Reading the interface between a minibinder and a Pseudomonas AAA family ATPase

A tyrosine stands out from a helix of our target, an AAA family ATPase from Pseudomonas, with an aspartate one turn away and a run of mostly nonpolar side chains along the same face. Nearby lie a short strand and a pair of arginines. Against this surface we place an 85-residue minibinder.

Here is the target: MTTQKPRSCLVHGPAGCGKTTNAQAIARALGLSQILDNWDAGDPVPLLDTLVLTNADNPAWYFKGRVMTFEQAMQFAQQRLAIPTSEAEHHAAAWLGQAGLYRTRFDAVRNCEQSVRPVSADELYDLASKQVLSQLNGGRQRA

And here is the starting binder: SNNYDDLTIEITLTRSADGSTSSVKIDITRGDETDTIEIENGRIVTDNPELAEKYSFLAVIAQKILKKLKGYKFKQQTFTFRLKD

In silico complex, binder last:
């Protein structure tokens, strides 16, 4: 199988807009494996497989590949990561990762979760009702 | 950075002494900030409708639990879970 890496994408926005905080989710949505943060105009430009983050004002003068504003990248990543690929995902009320539960898949991915599963409202109800019934029936929780 | 915010969601079910009325209180806490959604006899009594819509699935869960418990006597029951953000 020939290896084909996607073209790099530059995402720009003012300092403090959230580029670094959301970088993992944006990279995942774009199918990019590498992140180059704090790129300055005139720095080397990676052609493949890299999410390039910058606060430079006119990055298109220096970067000839794909260029998105931070707002465009966020809208794309939130939309892309919200697409359900199964019935279970369509009904997800939360997402279970290694570190715990997340409200959205986007939230899980930006927190570096590699694999998550959907959790339905029925699953959450089942857990909560079992705890409430245990409290009412015994007055204690199992240790 | 190693900082992140968890959302702690505490759902409190309250029933009157004679069992005729019920309420749900949903407290959503991140750090020092707590937002509250209250439901009295199936009606939302909060002035934050965007919050109520965002977490409407929790109101559904709480109402289903109240239905399941209709044969039980209790004054107050609380359950909690966390969502990472």
């Amino acid at each position: 199988m020939t290896t084909q890496k996607p073209r790099s994408c530059l995402v720009h926005g003012p300092a403090g807009c959230g580029k670094t905080t959301n970088a993992q989710a944006i990279a995942r949505a774009l199918g990019l494996s590498q992140i180059l943060d704090n790129w300055d105009a005139g720095d080397p430009v990676p052609l493949l497989d890299t999410l390039v983050l910058t606060n430079a004002d006119n990055p298109a003068w220096y970067f000839k590949g794909r260029v998105m504003t931070f707002e465009q990248a966020m809208q794309f990543a939130q939309q892309r990561l919200a697409i359900p690929t199964s019935e279970a995902e369509h009904h997800a009320a939360a997402w279970l990762g290694q570190a715990g539960l997340y409200r959205t898949r986007f939230d899980a991915v930006r927190n570096c979760e590699q694999s998550v599963r959907p959790v339905s409202a029925d699953e959450l109800y089942d857990l909560a009702s079992k705890q409430v019934l245990s409290q009412l029936n015994g007055g204690r929780q199992r240790a | 950075s190693n900082n992140y915010d968890d959302l702690t969601i505490e759902i409190t079910l309250t029933r009157s002494a004679d069992g005729s009325t019920s309420s749900v209180k949903i407290d959503i806490t991140r750090g020092d900030e707590t937002d509250t959604i209250e439901i009295e006899n199936g009606r939302i009594v909060t002035d934050n409708p965007e919050l109520a819509e965002k977490y409407s699935f929790l109101a559904v869960i709480a109402q289903k639990i109240l239905k399941k418990l209709k044969g039980y006597k209790f004054k107050q029951q609380t359950f909690t879970f966390r969502l990472k953000d």

Every structure and outcome we discuss is a computed prediction, and none has been tested at the bench. Each trial makes one or more mutations in the best design so far, which we call the template.

At the outset, the binder's helix lies along the target helix bearing that tyrosine, Tyr125. The binder's fourth strand touches the same helix, then leads into a tail that runs beside the target's Leu101 and ends at its Arg110.

We begin with I61R. This mutant should bind the target less avidly than the template. Ile61, on the binder's helix, nestles against the target's Ala121, Leu124 and Tyr125. With arginine there, the binder cannot be placed reliably, so we have no new contacts to inspect. A charged group is presumably a poor match for such nonpolar neighbours.

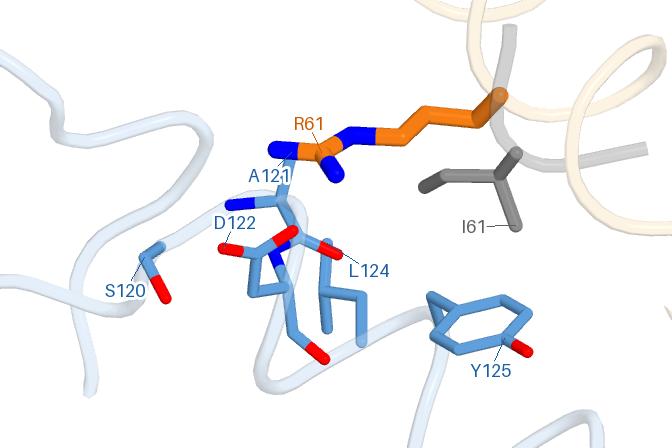
I61R is overlaid on the template's pose near the target's Ala121, Leu124 and Tyr125, with the old side chain gray, the new one orange and target residues blue. The close-ups each come from a single predicted structure, whose polar contacts are dashed; only those that persist from model to model count as bonds in the text.

Next come K64E and F79W. Where both are made, predicted affinity falls steeply. In the template, Lys64 on the helix forms a salt bridge with the target's Asp122 and leans on its Tyr125, while Phe79 on the binder's fourth strand covers the target's Ala128 and Val132. The mutant's position is uncertain. Glutamate would face a like charge and tryptophan may be too bulky, but we cannot separate the two effects.

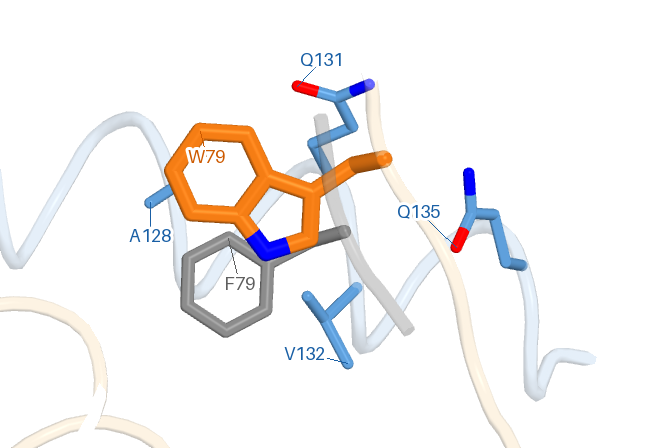
F79W is shown with the target's Ala128, Gln131, Val132 and Gln135.

Now take I61F with F79I. Per the model, the pair probably lowers affinity a great deal, and no dependable arrangement of the complex emerges. The binder has in effect swapped two side chains, putting a ring by the target's Tyr125 and removing one from its Ala128 and Val132. The composition is unchanged, which suggests that shape matters at one or both positions.

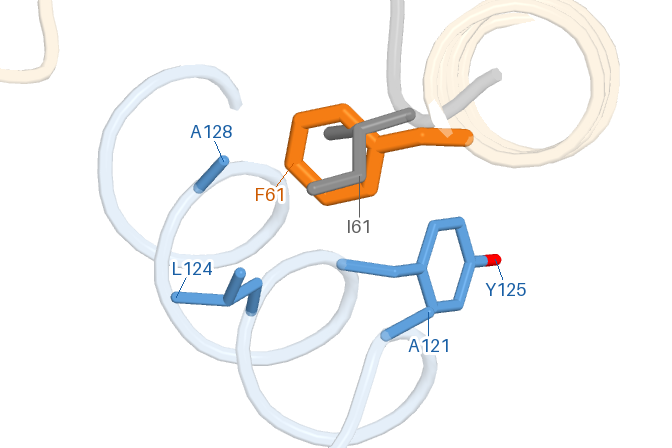
I61F appears among the target's Ala121, Leu124, Tyr125 and Ala128.

The fourth trial combines F57W, K64Y and L83I. This mutant should bind far less avidly than the template. Before the change, the binder's helix meets the target's Ala93 through Phe57 and its Asp122 through Lys64, and Leu83 on the binder's fourth strand rests on the target's Leu101 and Arg103. Without a trustworthy new structure, the larger ring, the lost charge and the shifted branch point all remain suspects.

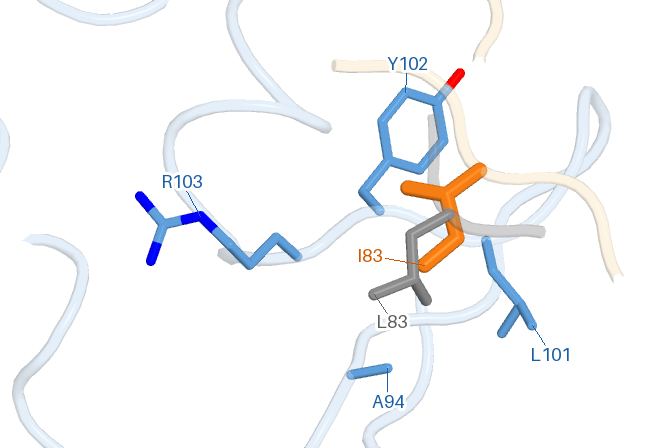
L83I is drawn beside the target's Ala94, Leu101, Tyr102 and Arg103.

Where I65E and Y72W are made, computed affinity drops sharply. The binder's helical Ile65 normally sits against the target's Tyr125, Ala128 and Ser129, and Tyr72, in the following binder loop, lies on the target's Leu133 and Leu136. The mutant finds no convincing placement. Burying a carboxylate between two helices is a likely cost, though the tryptophan may contribute.

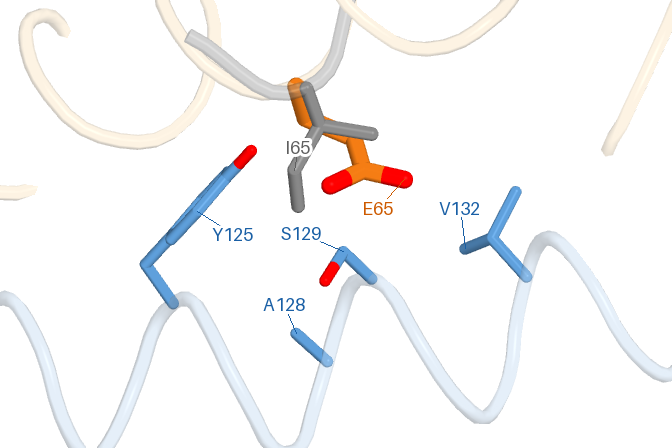
I65E is overlaid on the template's pose by the target's Tyr125, Ala128, Ser129 and Val132.

We turn to Y55D and K84V. Per the model, they probably weaken binding substantially. Tyr55, on the binder's helix, only grazes the target's Arg103. Lys84, in the binder's tail, lies against the target's Ala99 and Tyr102 and shares a main-chain hydrogen bond with its Leu101. Valine could in principle keep that bond, and with the mutant's placement unresolved, the contacts leave the loss unexplained.

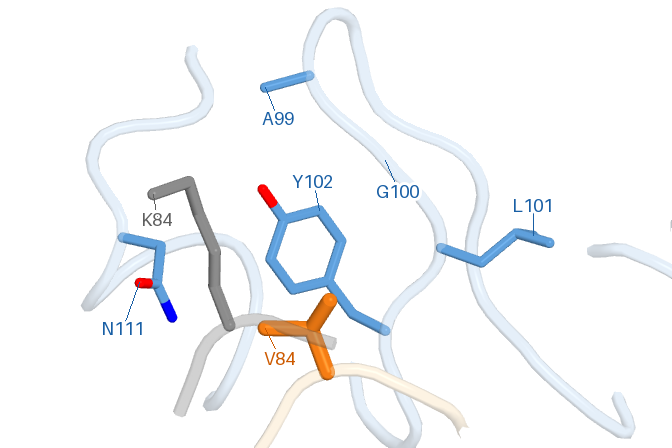
K84V is shown with the target's Ala99, Gly100, Leu101, Tyr102 and Asn111.

What about K64Y alone? This mutant should hold the target much less tightly than the template does. We get no reliable complex, but tyrosine cannot replace the salt bridge to the target's Asp122. Both replacements for the binder's Lys64, glutamate and tyrosine, remove its positive charge, so we can reasonably infer that the charge pairing matters.

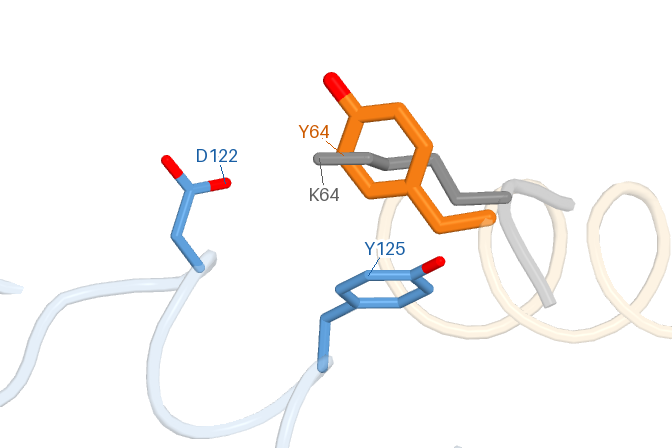
K64Y is overlaid on the template's pose next to the target's Asp122 and Tyr125.

Where F57H is made, the binder's expected affinity falls a long way. Phe57 offers the target's Ala93 a wholly nonpolar ring, whereas histidine is smaller and more polar, and leaves the binder without a well-defined position. Tryptophan at this position appeared only alongside other mutations, so this is our cleaner evidence that a nonpolar contact probably counts here.

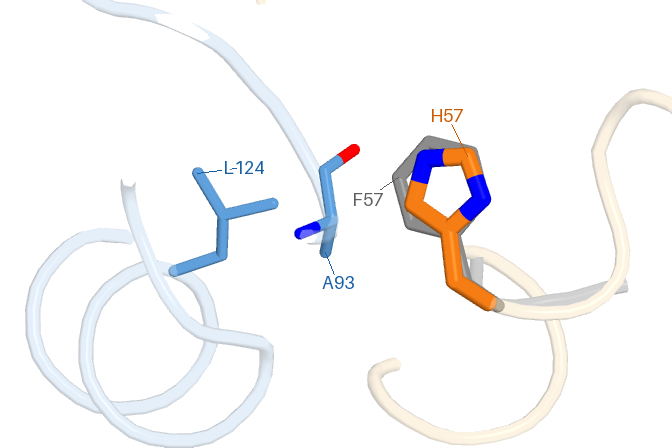
F57H appears with the target's Ala93 and Leu124.

The ninth trial is I61W. Per the model, it probably lowers affinity severely, and how the mutant would sit is unclear. Arginine, phenylalanine (with a second mutation) and tryptophan have now all ranked below isoleucine. Each is larger, so the space by the target's Ala121, Leu124 and Tyr125 seems limited. Our template is still the starting design.

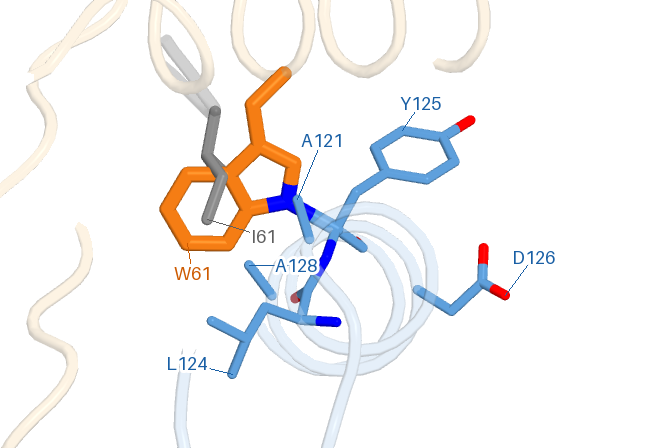
I61W is drawn among the target's Ala121, Leu124, Tyr125 and Ala128.

Next we pair K73F with L83F. This mutant should bind the target far more avidly than the template. Position 73, in a binder loop, merely brushes the target's Leu136 before and after. The binder's new Phe83 keeps leucine's contacts with the target's Leu101 and Arg103 and also reaches its Ala94 and Tyr102. A broad ring plausibly covers these strands better, though neither mutation is tested alone. We carry both forward.

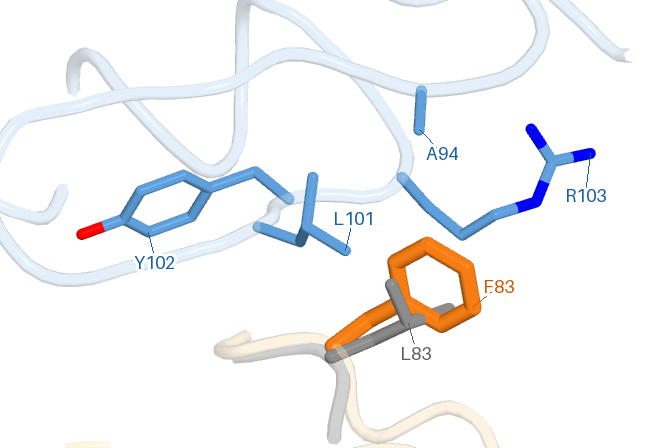
L83F is shown against the target's Ala94, Leu101, Tyr102 and Arg103.

Where F83E, K84F and D85R are made in this new template, predicted affinity plunges. The binder trades its ring at 83 for a charge, gains bulk at 84, and loses Asp85, which forms a salt bridge with the target's Arg110. No credible complex results. Lost nonpolar contact and repulsion between arginines are both possible causes, and we keep the template.

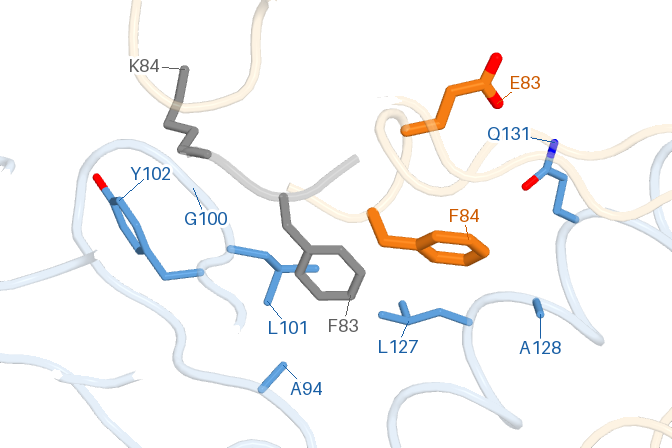
K84F and F83E are overlaid on the template's pose near the target's Ala94, Leu101, Tyr102 and Gln131.

Now consider I61L, F81V and D85E. Per the model, this set probably lowers affinity. Leu61 still touches the target's Tyr125 but lets go of its Leu124. On the binder's fourth strand, Phe81 reaches the target's Leu124 and Ala128, whereas valine makes no lasting contact, and the binder's Phe57 loses Leu124 too. Glu85 gives up the bonds to the target's Arg110 while staying near its negative Asp107. Uncovering Leu124 may matter, as may the lost salt bridge. None of the three is kept.

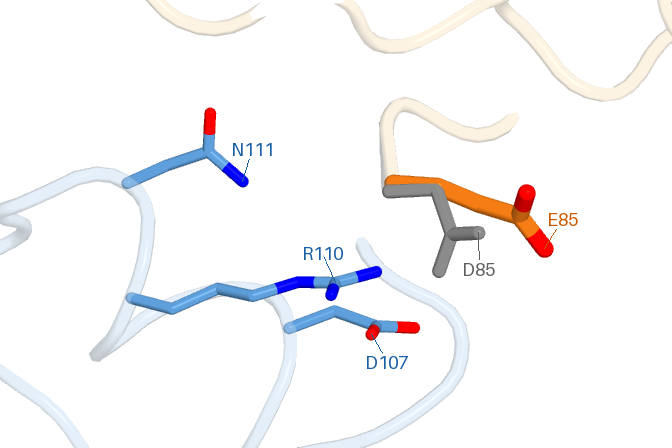
D85E appears beside the target's Asp107, Arg110 and Asn111.

The next trial brings together L7E, S20K and K84L. This mutant should bind more avidly than the template. Position 7, on the binder's first strand, still only skims the target's Arg103, and position 20, in a loop, has no persistent contact either way. Leu84 retains lysine's contacts, including the main-chain bond, and adds the target's Gly100, although the binder's Phe81 parts from the target's Ala128. Leucine may suit this uncharged patch, but the credit belongs to the group, and all three enter the template.

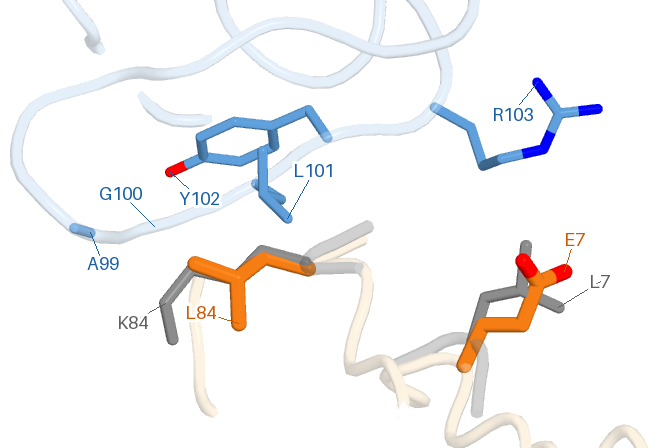
K84L and L7E are shown with the target's stretch from Ala99 to Arg103.

Where F57Y and Q77L are made, modelled affinity is roughly preserved. The binder's Phe57 by now touches the target's Ala93, Arg103 and Leu124, and tyrosine keeps only Leu124. Leu77, on the binder's fourth strand, adds the target's Gln135 to glutamine's contacts with Val132 and Leu136. Elsewhere, the target's Arg103 gains a salt bridge with the binder's Glu7 but comes near its positive Lys54, and packing along the helix shifts. Gains and losses may cancel, and the template stands.

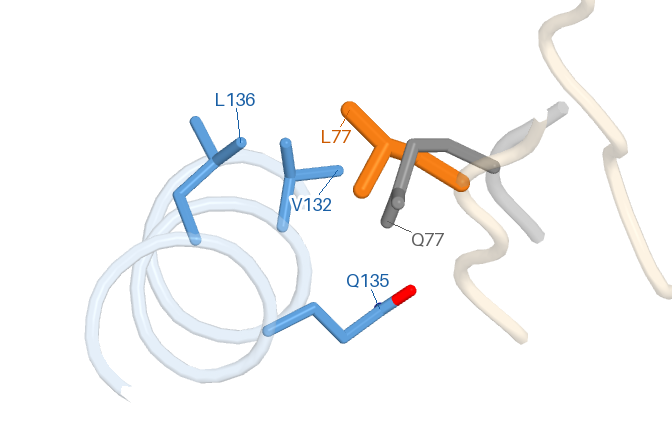
Q77L is drawn with the target's Val132, Gln135 and Leu136.

Then we have D85N. Per the model, it probably boosts affinity for the target. The binder's Asp85 pairs with the target's Arg110, but also sits close to its Asp107. Asparagine exchanges the salt bridge for a hydrogen bond to Arg110 and keeps a backbone hydrogen bond with the target's Asn111. Relief from repulsion apparently outweighs the lost ion pair, a relief that glutamate could not offer. Asn85 joins the template.

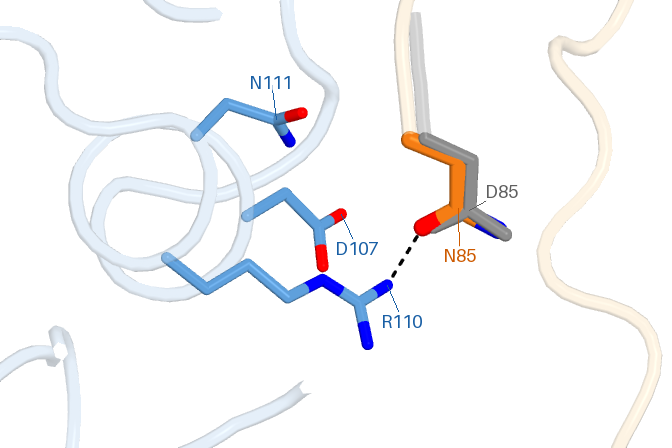
D85N is shown beside the target's Asp107, Arg110 and Asn111.

Now take D35N with K54Q. This mutant should bind about as the template does. Position 35, on the binder's third strand, has no stable contact in either form, and position 54, on its helix, only brushes the target's Arg103. These charges are probably too peripheral to matter much, and neither mutation is kept.

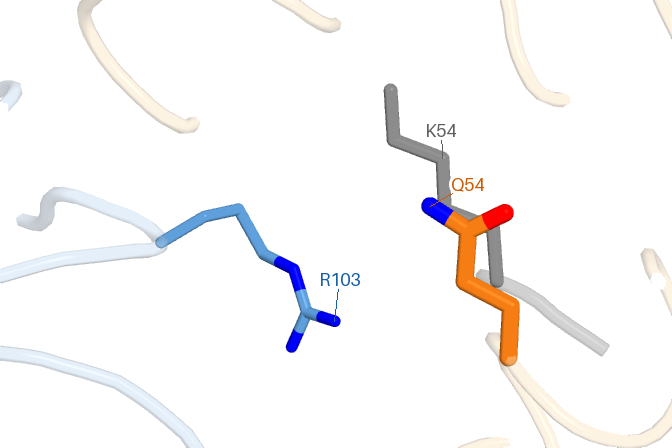
K54Q appears near the target's Arg103.

Our best design overall therefore carries L7E, S20K, K73F, L83F, K84L and D85N, and is predicted to bind far better than the start, with a confidently modelled interface.

Here is its sequence: SNNYDDETIEITLTRSADGKTSSVKIDITRGDETDTIEIENGRIVTDNPELAEKYSFLAVIAQKILKKLKGYFFKQQTFTFRFLN

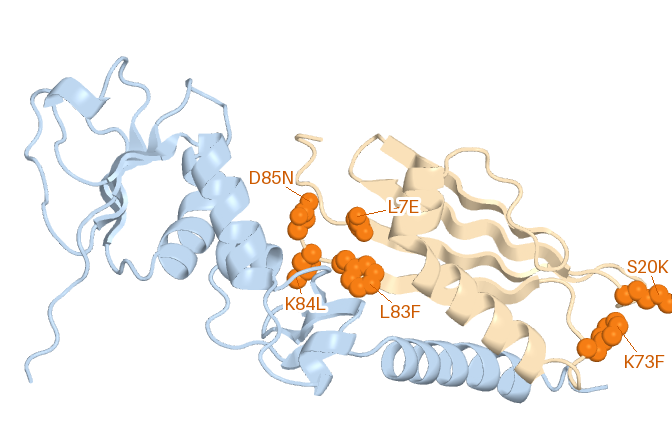
The whole final complex has the target in pale blue and the binder in pale orange, with side chains that differ from the start as orange spheres.

So what does this target want? Along its helix, the predictions favor compact isoleucines at binder positions 61 and 65 against the target's Tyr125, and a lysine at 64 to pair with its Asp122. The binder's Phe57 and Phe81 cover the target's Leu124, while the binder's Leu69, Tyr72, Gln77 and Phe79 continue the packing from the target's Ala128 to Leu136. At the target's strands, they favor phenylalanine at binder position 83 and leucine at 84, though each arrived with other mutations. At 85 they favor a neutral amide that can bond to the target's Arg110 without repelling its Asp107.

The predictions argue against bulky or charged residues at binder position 61, histidine at 57 and losing the positive charge at 64. Less certainly, because the mutations came in groups, they also argue against acids at 65 and 83, resizing the side chain at 79 and shrinking the one at 81.